# Shaping a nanobody against uracil-DNA glycosylase

The target was uracil-DNA glycosylase from Brevibacillus brevis.

Target sequence: MTTILQNDWAPVLADEFEKPYYVKLRQTLKEEYQTQTIYPDMFHIFTALHLTEYQNAKVVILGQDPYHGPGQAHGLSFSVKPGIKPPPSLVNIYKELKSDVGFEIPQHGYLNHWAKQGVMMLNTVLTVRRGTPNSHKDIGWETFTDRIIHLLNDRETPLVFILWGKHAQEKAAFIDRNKHFVIASPHPSPFSANRGFFGSRPFSRTNEFLRSRGLQEIDWQLPMQVEEE

Starting nanobody, numbered sequentially along the chain: EVQLLESGGGEVQPGGSLRLSCAASGFTISKVALHWYRQAPGKQREWVSTITKIGFIFYAESVKGRFTISRDNAKNTLYLQMSSLRAEDTAVYYCARAIGKGEPVFVWGQGTLVTVKP

Here is the predicted structure of the unmutated complex.
């Protein structure tokens, strides 16, 4: 219980955990984990917060909800556990990385290396029932992740928001675009990537912005071999 | 007027223990979240531990298992029990309370120095 958040997200979210909607959300999740197969496992719900500290966040990438297949989700948007084949959207992300920054495509889809450098890969809904996408929509996660995005928007230090597709763009519509750099494009999904995701160069444009602010760039290259944790 | 006053710092050997206190005035500690932070020489302040108003407790990874946050509501006082102290724990320790609704603005105490000798 006392080990859920172990970094500077804890003090900035402390009041949120005690709001009535969150108390109800926690009760719903307790029942769901007891009666259903829920992803990610409960210890990985907050992986994005654990790996990317509040003050060290430099880039925000929003997803919708976790992958709903066995062994996939571990708490970062677009990321899958070691040993799982990269899903189609991530395959397209890798293609853009290759053309944009010369990325060498690994055989895995495990994105922890980005998160540890300040890339906040946050789903707007943090849990899902096995086999049923969007099954935990509207149980309170959106209110909680809205608070996280507001806290990031309120940071004095500018951030890069990479907003793929309408869902992410609507979720983050309130972002102060005079302070933060927003990169908006179609989603990397196979259904939309050819309509402007390819060629959008979000990775090099992110690093150009970070460099212009005297911040350390993101090393987008992933290790070729990874283990979970 | 909201005030926080830390005490209990001092010099200890590695592996030693200290108990820090934070006396609060101008508010009731059981109605807010309270935090411990520390600042080593030449470093930015870093978060150490939090206790929420209903008693949930969080620790930084670097202190988990060695430090214990607690409070005495009757004395309106927050505590940090530190054990198994290491050289990297040397810092000025602050207690803090958030105010406002946007990015948290914290009210800080003056701090108490903890020195762990090499």
């Amino acid at each position: 219980m006392t080990t859920i958040l172990q970094n500077d997200w804890a003090p900035v979210l402390a009041d949120e955990f005690e709001k009535p909607y969150y108390v109800k959300l926690r009760q719903t999740l307790k029942e769901e984990y007891q009666t259903q197969t829920i992803y990610p496992d409960m210890f990985h719900i907050f992986t994005a917060l654990h790996l990317t500290e509040y003050q060290n966040a430099k880039v925000v990438i929003l997803g919708q909800d976790p992958y709903h297949g066995p062994g996939q989700a571990h708490g970062l948007s677009f990321s899958v556990k070691p040993g799982i084949k990269p899903p189609p959207s991530l395959v397209n992300i890798y293609k853009e990385l290759k053309s944009d920054v010369g990325f060498e495509i690994p055989q895995h889809g495990y994105l922890n290396h980005w998160a540890k450098q300040g890339v906040m890969m946050l789903n707007t809904v943090l849990t899902v029932r096995r086999g049923t996408p969007n099954s935990h929509k509207d149980i309170g996660w959106e209110t909680f992740t809205d608070r996280i995005i507001h806290l990031l928007n309120d940071r004095e230090t500018p951030l890069v928001f990479i907003l793929w597709g309408k869902h992410a763009q609507e979720k983050a519509a309130f972002i102060d675009r005079n302070k933060h750099f927003v990169i908006a494009s179609p989603h990397p999904s196979p259904f939309s990537a050819n309509r402007g995701f390819f060629g959008s160069r979000p990775f090099s444009r992110t690093n150009e912005f970070l460099r212009s602010r005297g911040l350390q760039e993101i090393d987008w290259q992933l290790p070729m071999q990874v283990e979970e944790e | 007027e909201v005030q926080l006053l830390e005490s209990g710092g001092g010099e200890v050997q590695p592996g030693g223990s200290l108990r820090l206190s934070c006396a609060a005035s101008g508010f009731t500690i059981s109605k807010v979240a309270l935090h411990w932070y520390r600042q080593a020489p030449g470093k930015q302040r870093e978060w150490v531990s939090t206790i929420t108003k209903i008693g949930f407790i969080f620790y930084a990874e670097s202190v988990k298992g060695r430090f214990t946050i607690s409070r005495d509501n009757a004395k309106n006082t927050l505590y940090l029990q530190m054990s198994s102290l290491r050289a990297e724990d040397t810092a000025v320790y602050y207690c803090a309370r958030a105010i406002g609704k946007g990015e948290p603005v914290f009210v800080w105490g003056q701090g108490t120095l903890v020195t762990v000798k090499p």

All structures and effects on binding described here were computed, not measured.

## CDR2 and the surface around target Ala10 and Pro11

The first step, F58L, replaced a CDR2 ring that lay against target Ala10 and Phe17. It was predicted to diminish binding, so the starting design remained the current lead. Leu58 still reached Ala10 but not Phe17, and the binder lost backbone hydrogen bonds to target Glu18 and Asp154. Leucine was probably too short to span the same nonpolar patch.

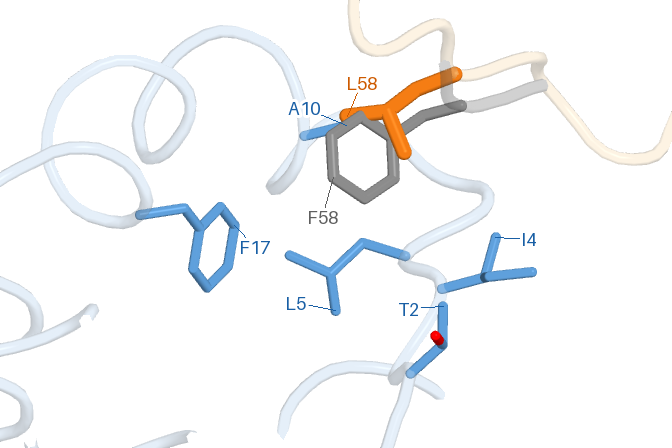
F58L near target Ala10 and Phe17, with the old side chain in gray, the new one in orange and target residues in blue. Throughout, dashed lines are the polar contacts of just the one model drawn; the description keeps to bonds found in a majority of the models.

I57Q+F106V changed Ile57 in CDR2, which had no lasting target contact, and Phe106 in CDR3, which grazed target Pro11. The pair came out far behind in the prediction and was dropped. No reliable binding arrangement emerged. Either original residue may have supported the binder's loops, but their sparse contacts did not explain the loss.

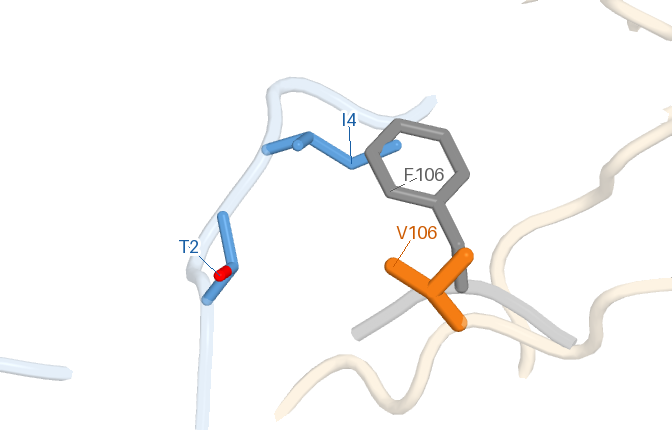
F106V with target Thr2 and Ile4, the old binder overlaid on the new pose.

I57N+F58Q put polar amides at the noncontacting Ile57 and at Phe58, the partner of target Ala10 and Phe17. Predicted affinity fell sharply, and the current lead stood. The complex could not be modelled with confidence. Losing the ring's nonpolar packing was a plausible cause, although the two effects could not be separated.

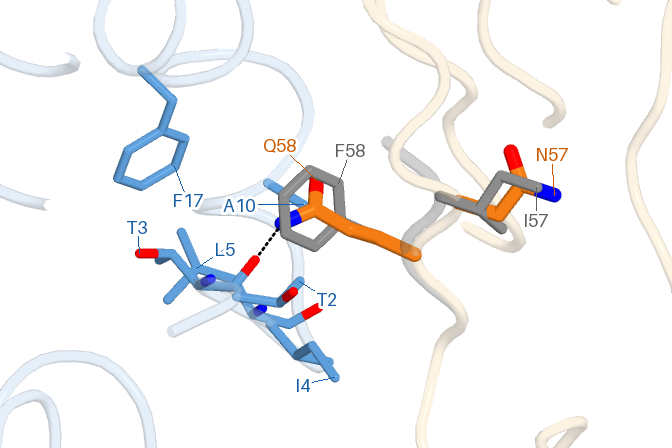
I57N+F58Q beside target residues including Leu5, Ala10 and Phe17.

## Loop contacts with the target helices

H35L replaced the CDR1 histidine that rested on target Pro11. The calculation strongly disfavored it, and His35 stayed. The variant had no dependable placement on the target, suggesting that a flat ring suited the proline better than a branched chain did.

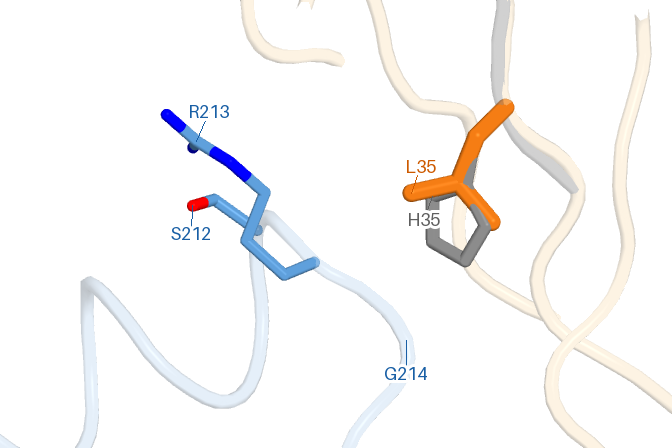
H35L with target Ser212, Arg213 and Gly214, the old binder overlaid on the new pose.

In CDR3, K101G removed the side chain of a lysine whose backbone hydrogen-bonded to target Arg147. This step underperformed badly in silico and was discarded. Its binding geometry was uncertain. Glycine retains the backbone atoms needed for that bond, so added loop flexibility may have been responsible.

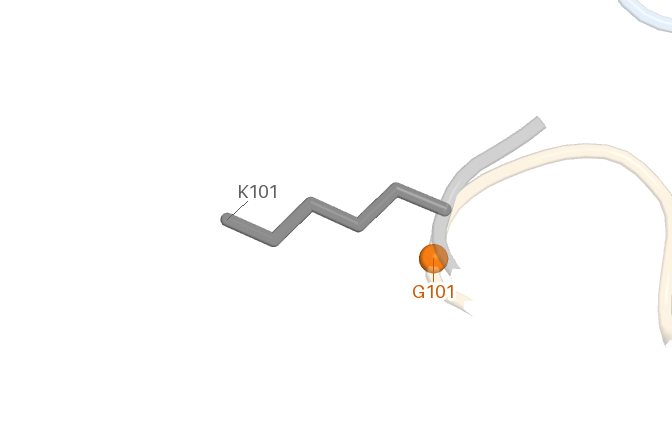
K101G, with no target residue near enough to be drawn.

K53R exchanged one positive residue for another in CDR2, where the Lys53 backbone hydrogen-bonded to target Glu18. Predicted affinity was essentially unchanged, and the current lead kept its lysine. Arg53 formed a salt bridge with Glu18, but binder Ile54 lost its backbone bond to that residue and binder Phe58 lost contact with target Phe17. The gains and losses may have cancelled.

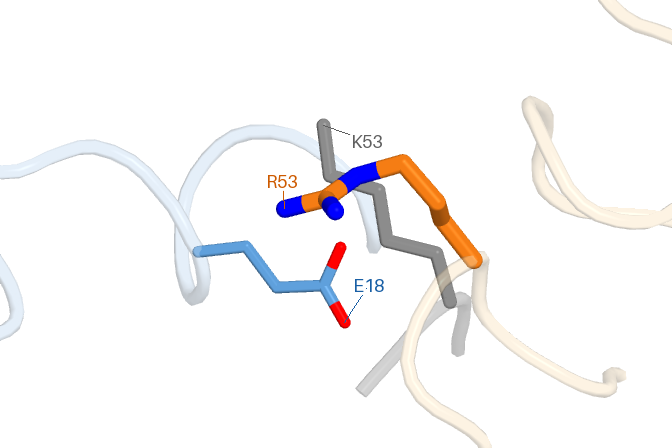
K53R beside target Glu18.

H35Q+K53N altered both the ring on target Pro11 and the lysine whose backbone bonded to target Glu18. It was predicted to diminish binding greatly and was set aside. No trustworthy pose was found. Together with H35L, this pointed toward a need for histidine, though Asn53 may have contributed.

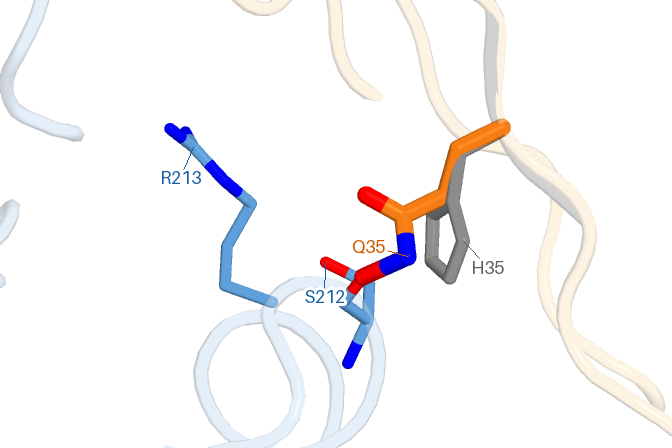
H35Q with target Ser212 and Arg213, the old binder overlaid on the new pose.

F58V+E103R shortened the side chain on target Ala10 and Phe17 and reversed the charge of Glu103, a CDR3 residue that met target Asp154 through packing and a backbone hydrogen bond. The pair came out level in the prediction and was not adopted. Val58 touched target Ile4 and Gln6 instead, while Arg103 bonded to the Asp154 backbone and formed a salt bridge with target Glu156. A positive charge at this acidic patch may have offset the loss of the ring and of backbone bonds to target Glu18.

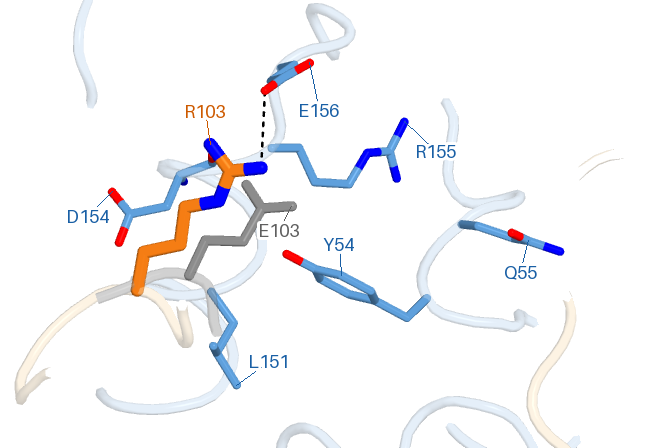
E103R among target residues including Leu151, Asp154 and Glu156.

## CDR1 and CDR2 along target Pro11 to Glu18

A33S+F56M changed Ala33 in CDR1, which only brushed target Ala14 and Asp15, and Phe56 in CDR2, which leaned on target Arg26. Predicted affinity rose greatly, and this design became the current lead. Ser33 hydrogen-bonded to Asp15 and Met56 settled against target Phe17, although binder Glu103 lost its backbone bond to target Asp154. A small hydroxyl suits a nearby carboxylate, and flexible methionine fits well against aromatic rings. Either replacement, or both, could have produced the gain.

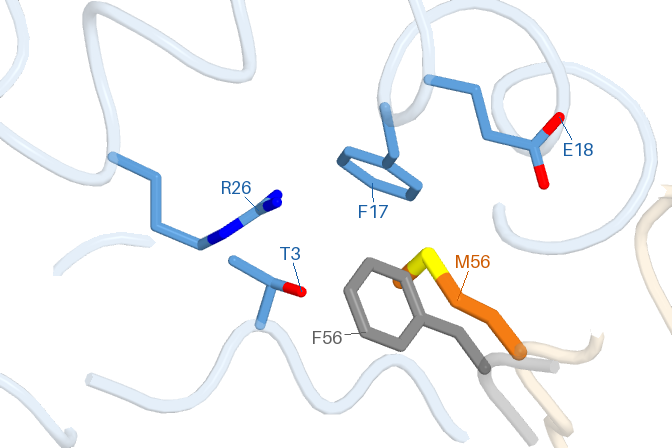
F56M with target Thr3, Phe17, Glu18 and Arg26.

I54L moved the branch point of a CDR2 residue that touched target Glu18 and bonded to it through the backbone. The variant outperformed the current lead in silico and took its place. Leu54 kept both interactions, while binder Lys53 no longer packed against Glu18. The contacts did not explain the gain, though leucine may have accommodated the loop's backbone shape more easily.

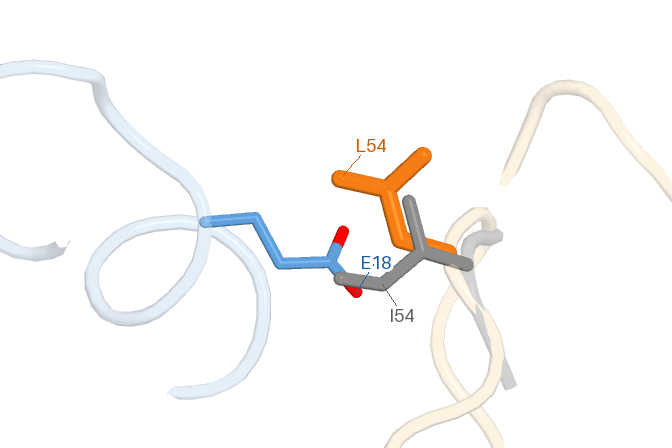
I54L beside target Glu18.

T50W+Y59T involved two lightly engaged CDR2 residues: Thr50, near target Pro11 and Ala14, and Tyr59, near target Leu5 and Gln6. The pair was heavily disfavored by the calculation and went no further. The binder could not be placed reliably. Tryptophan may have crowded the target helix, or removing tyrosine may have weakened the loop's support.

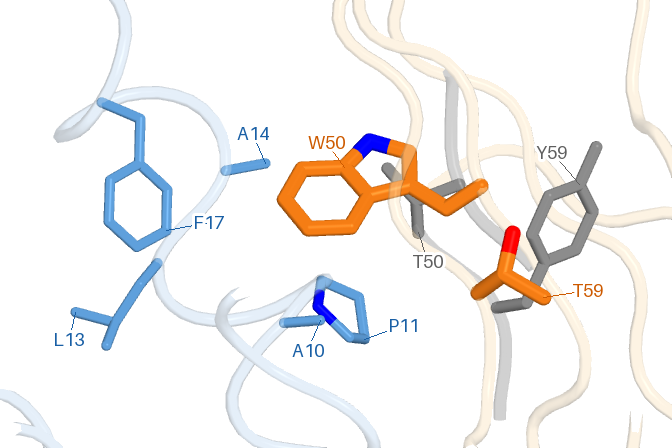
T50W+Y59T with target residues including Pro11, Ala14 and Phe17.

I29V trimmed a CDR1 residue that made no consistent contact with the target. It left predicted binding about the same, so Ile29 was retained. Val29 did not engage the target either, which probably explained the tolerance, and new packing elsewhere brought no clear benefit.

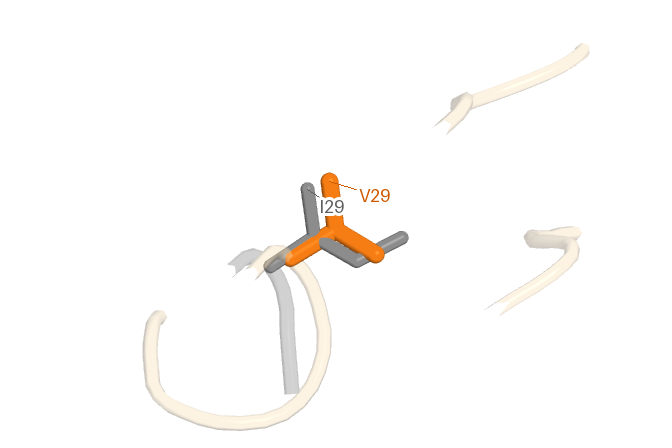
I29V, with no target residue close enough to show.

## CDR3 and CDR2 on the flanks of the interface

E103P+P104A shifted a proline one place along CDR3. In the current lead, Glu103 lay against target Asp154 and again bonded to it through the backbone, but sat near the like charge of target Glu156. Binder Pro104 only skimmed target Val12 and Leu151. The step came out slightly ahead in the prediction and was carried forward. Pro103 packed against target Val12, Arg147 and Leu151, whereas Ala104 made no persistent contact. Added nonpolar packing and relief of charge repulsion were plausible reasons, though neither replacement was tested alone.

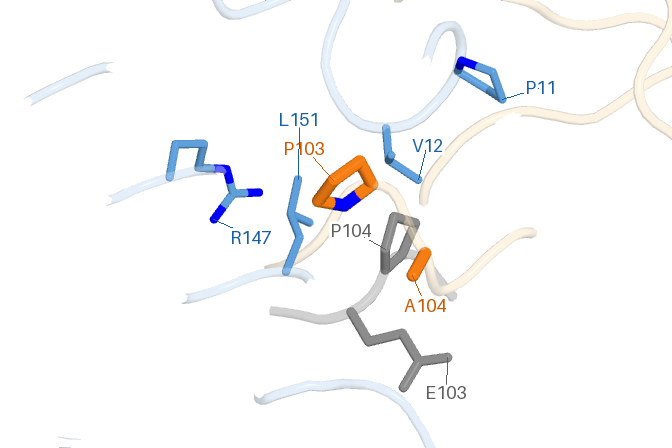
E103P+P104A with target Pro11, Val12, Arg147 and Leu151, the old binder overlaid on the new pose.

K53R was then tried in this background, where Lys53 made only glancing contact with target Glu18. It was predicted to boost binding slightly and was kept. Arg53 touched Glu18 just as lightly, so the contacts offered no explanation. Because the same replacement had earlier been neutral, its small benefit may have depended on the surrounding residues.

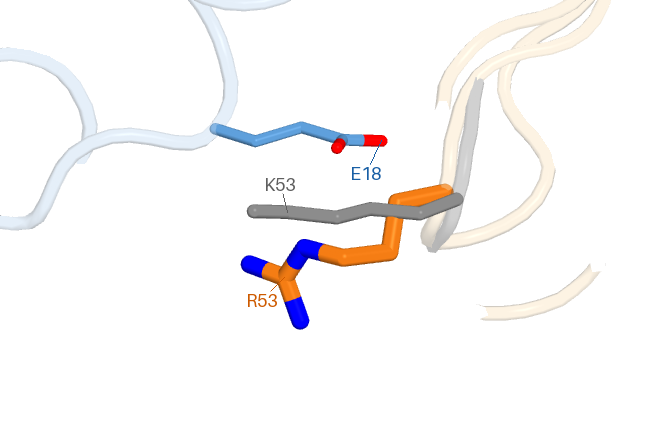
K53R shown with target Glu18.

## The interface as a whole

The best design carried A33S+K53R+I54L+F56M+E103P+P104A. It far outperformed the starting nanobody in silico, and its interface was modelled with confidence.

Final sequence: EVQLLESGGGEVQPGGSLRLSCAASGFTISKVSLHWYRQAPGKQREWVSTITRLGMIFYAESVKGRFTISRDNAKNTLYLQMSSLRAEDTAVYYCARAIGKGPAVFVWGQGTLVTVKP

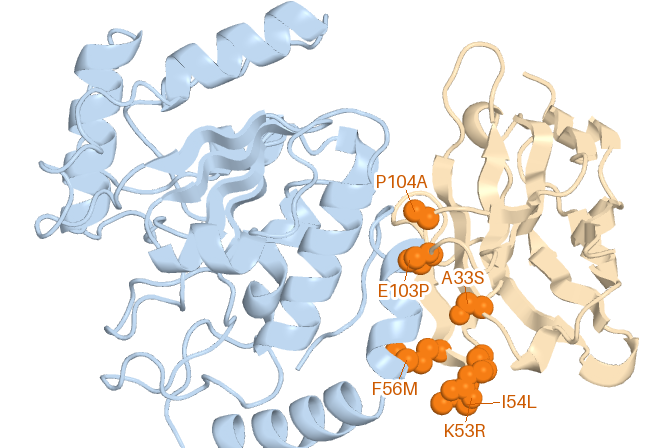
The final complex, with the target in pale blue, the binder in pale orange and side chains that differ from the start as orange spheres.

The predictions favored a binder that covered the target from Gln6 to Glu18. Binder His35, Tyr37 and Trp47 set rings against target Pro11, while framework Glu61 paired its backbone with that of target Gln6. Hydroxyl-bearing Ser33 and Thr52 on the binder hydrogen-bonded to target Asp15 and Glu18, respectively, and leucine was preferred to isoleucine at binder position 54. Nonpolar Met56 and Phe58 covered target Phe17. In CDR3, Pro103 packed against target Arg147 and Leu151.

The calculations disfavored leucine at binder positions 35 and 58 and glycine at 101. They also disfavored paired replacements that put polar amides at 35, 57 or 58, or a bulky ring at 50, although individual blame remained uncertain. Designs with new salt bridges only matched the current lead, so the predictions favored preserving the central rings and surrounding them with close nonpolar packing and small hydrogen-bonding side chains.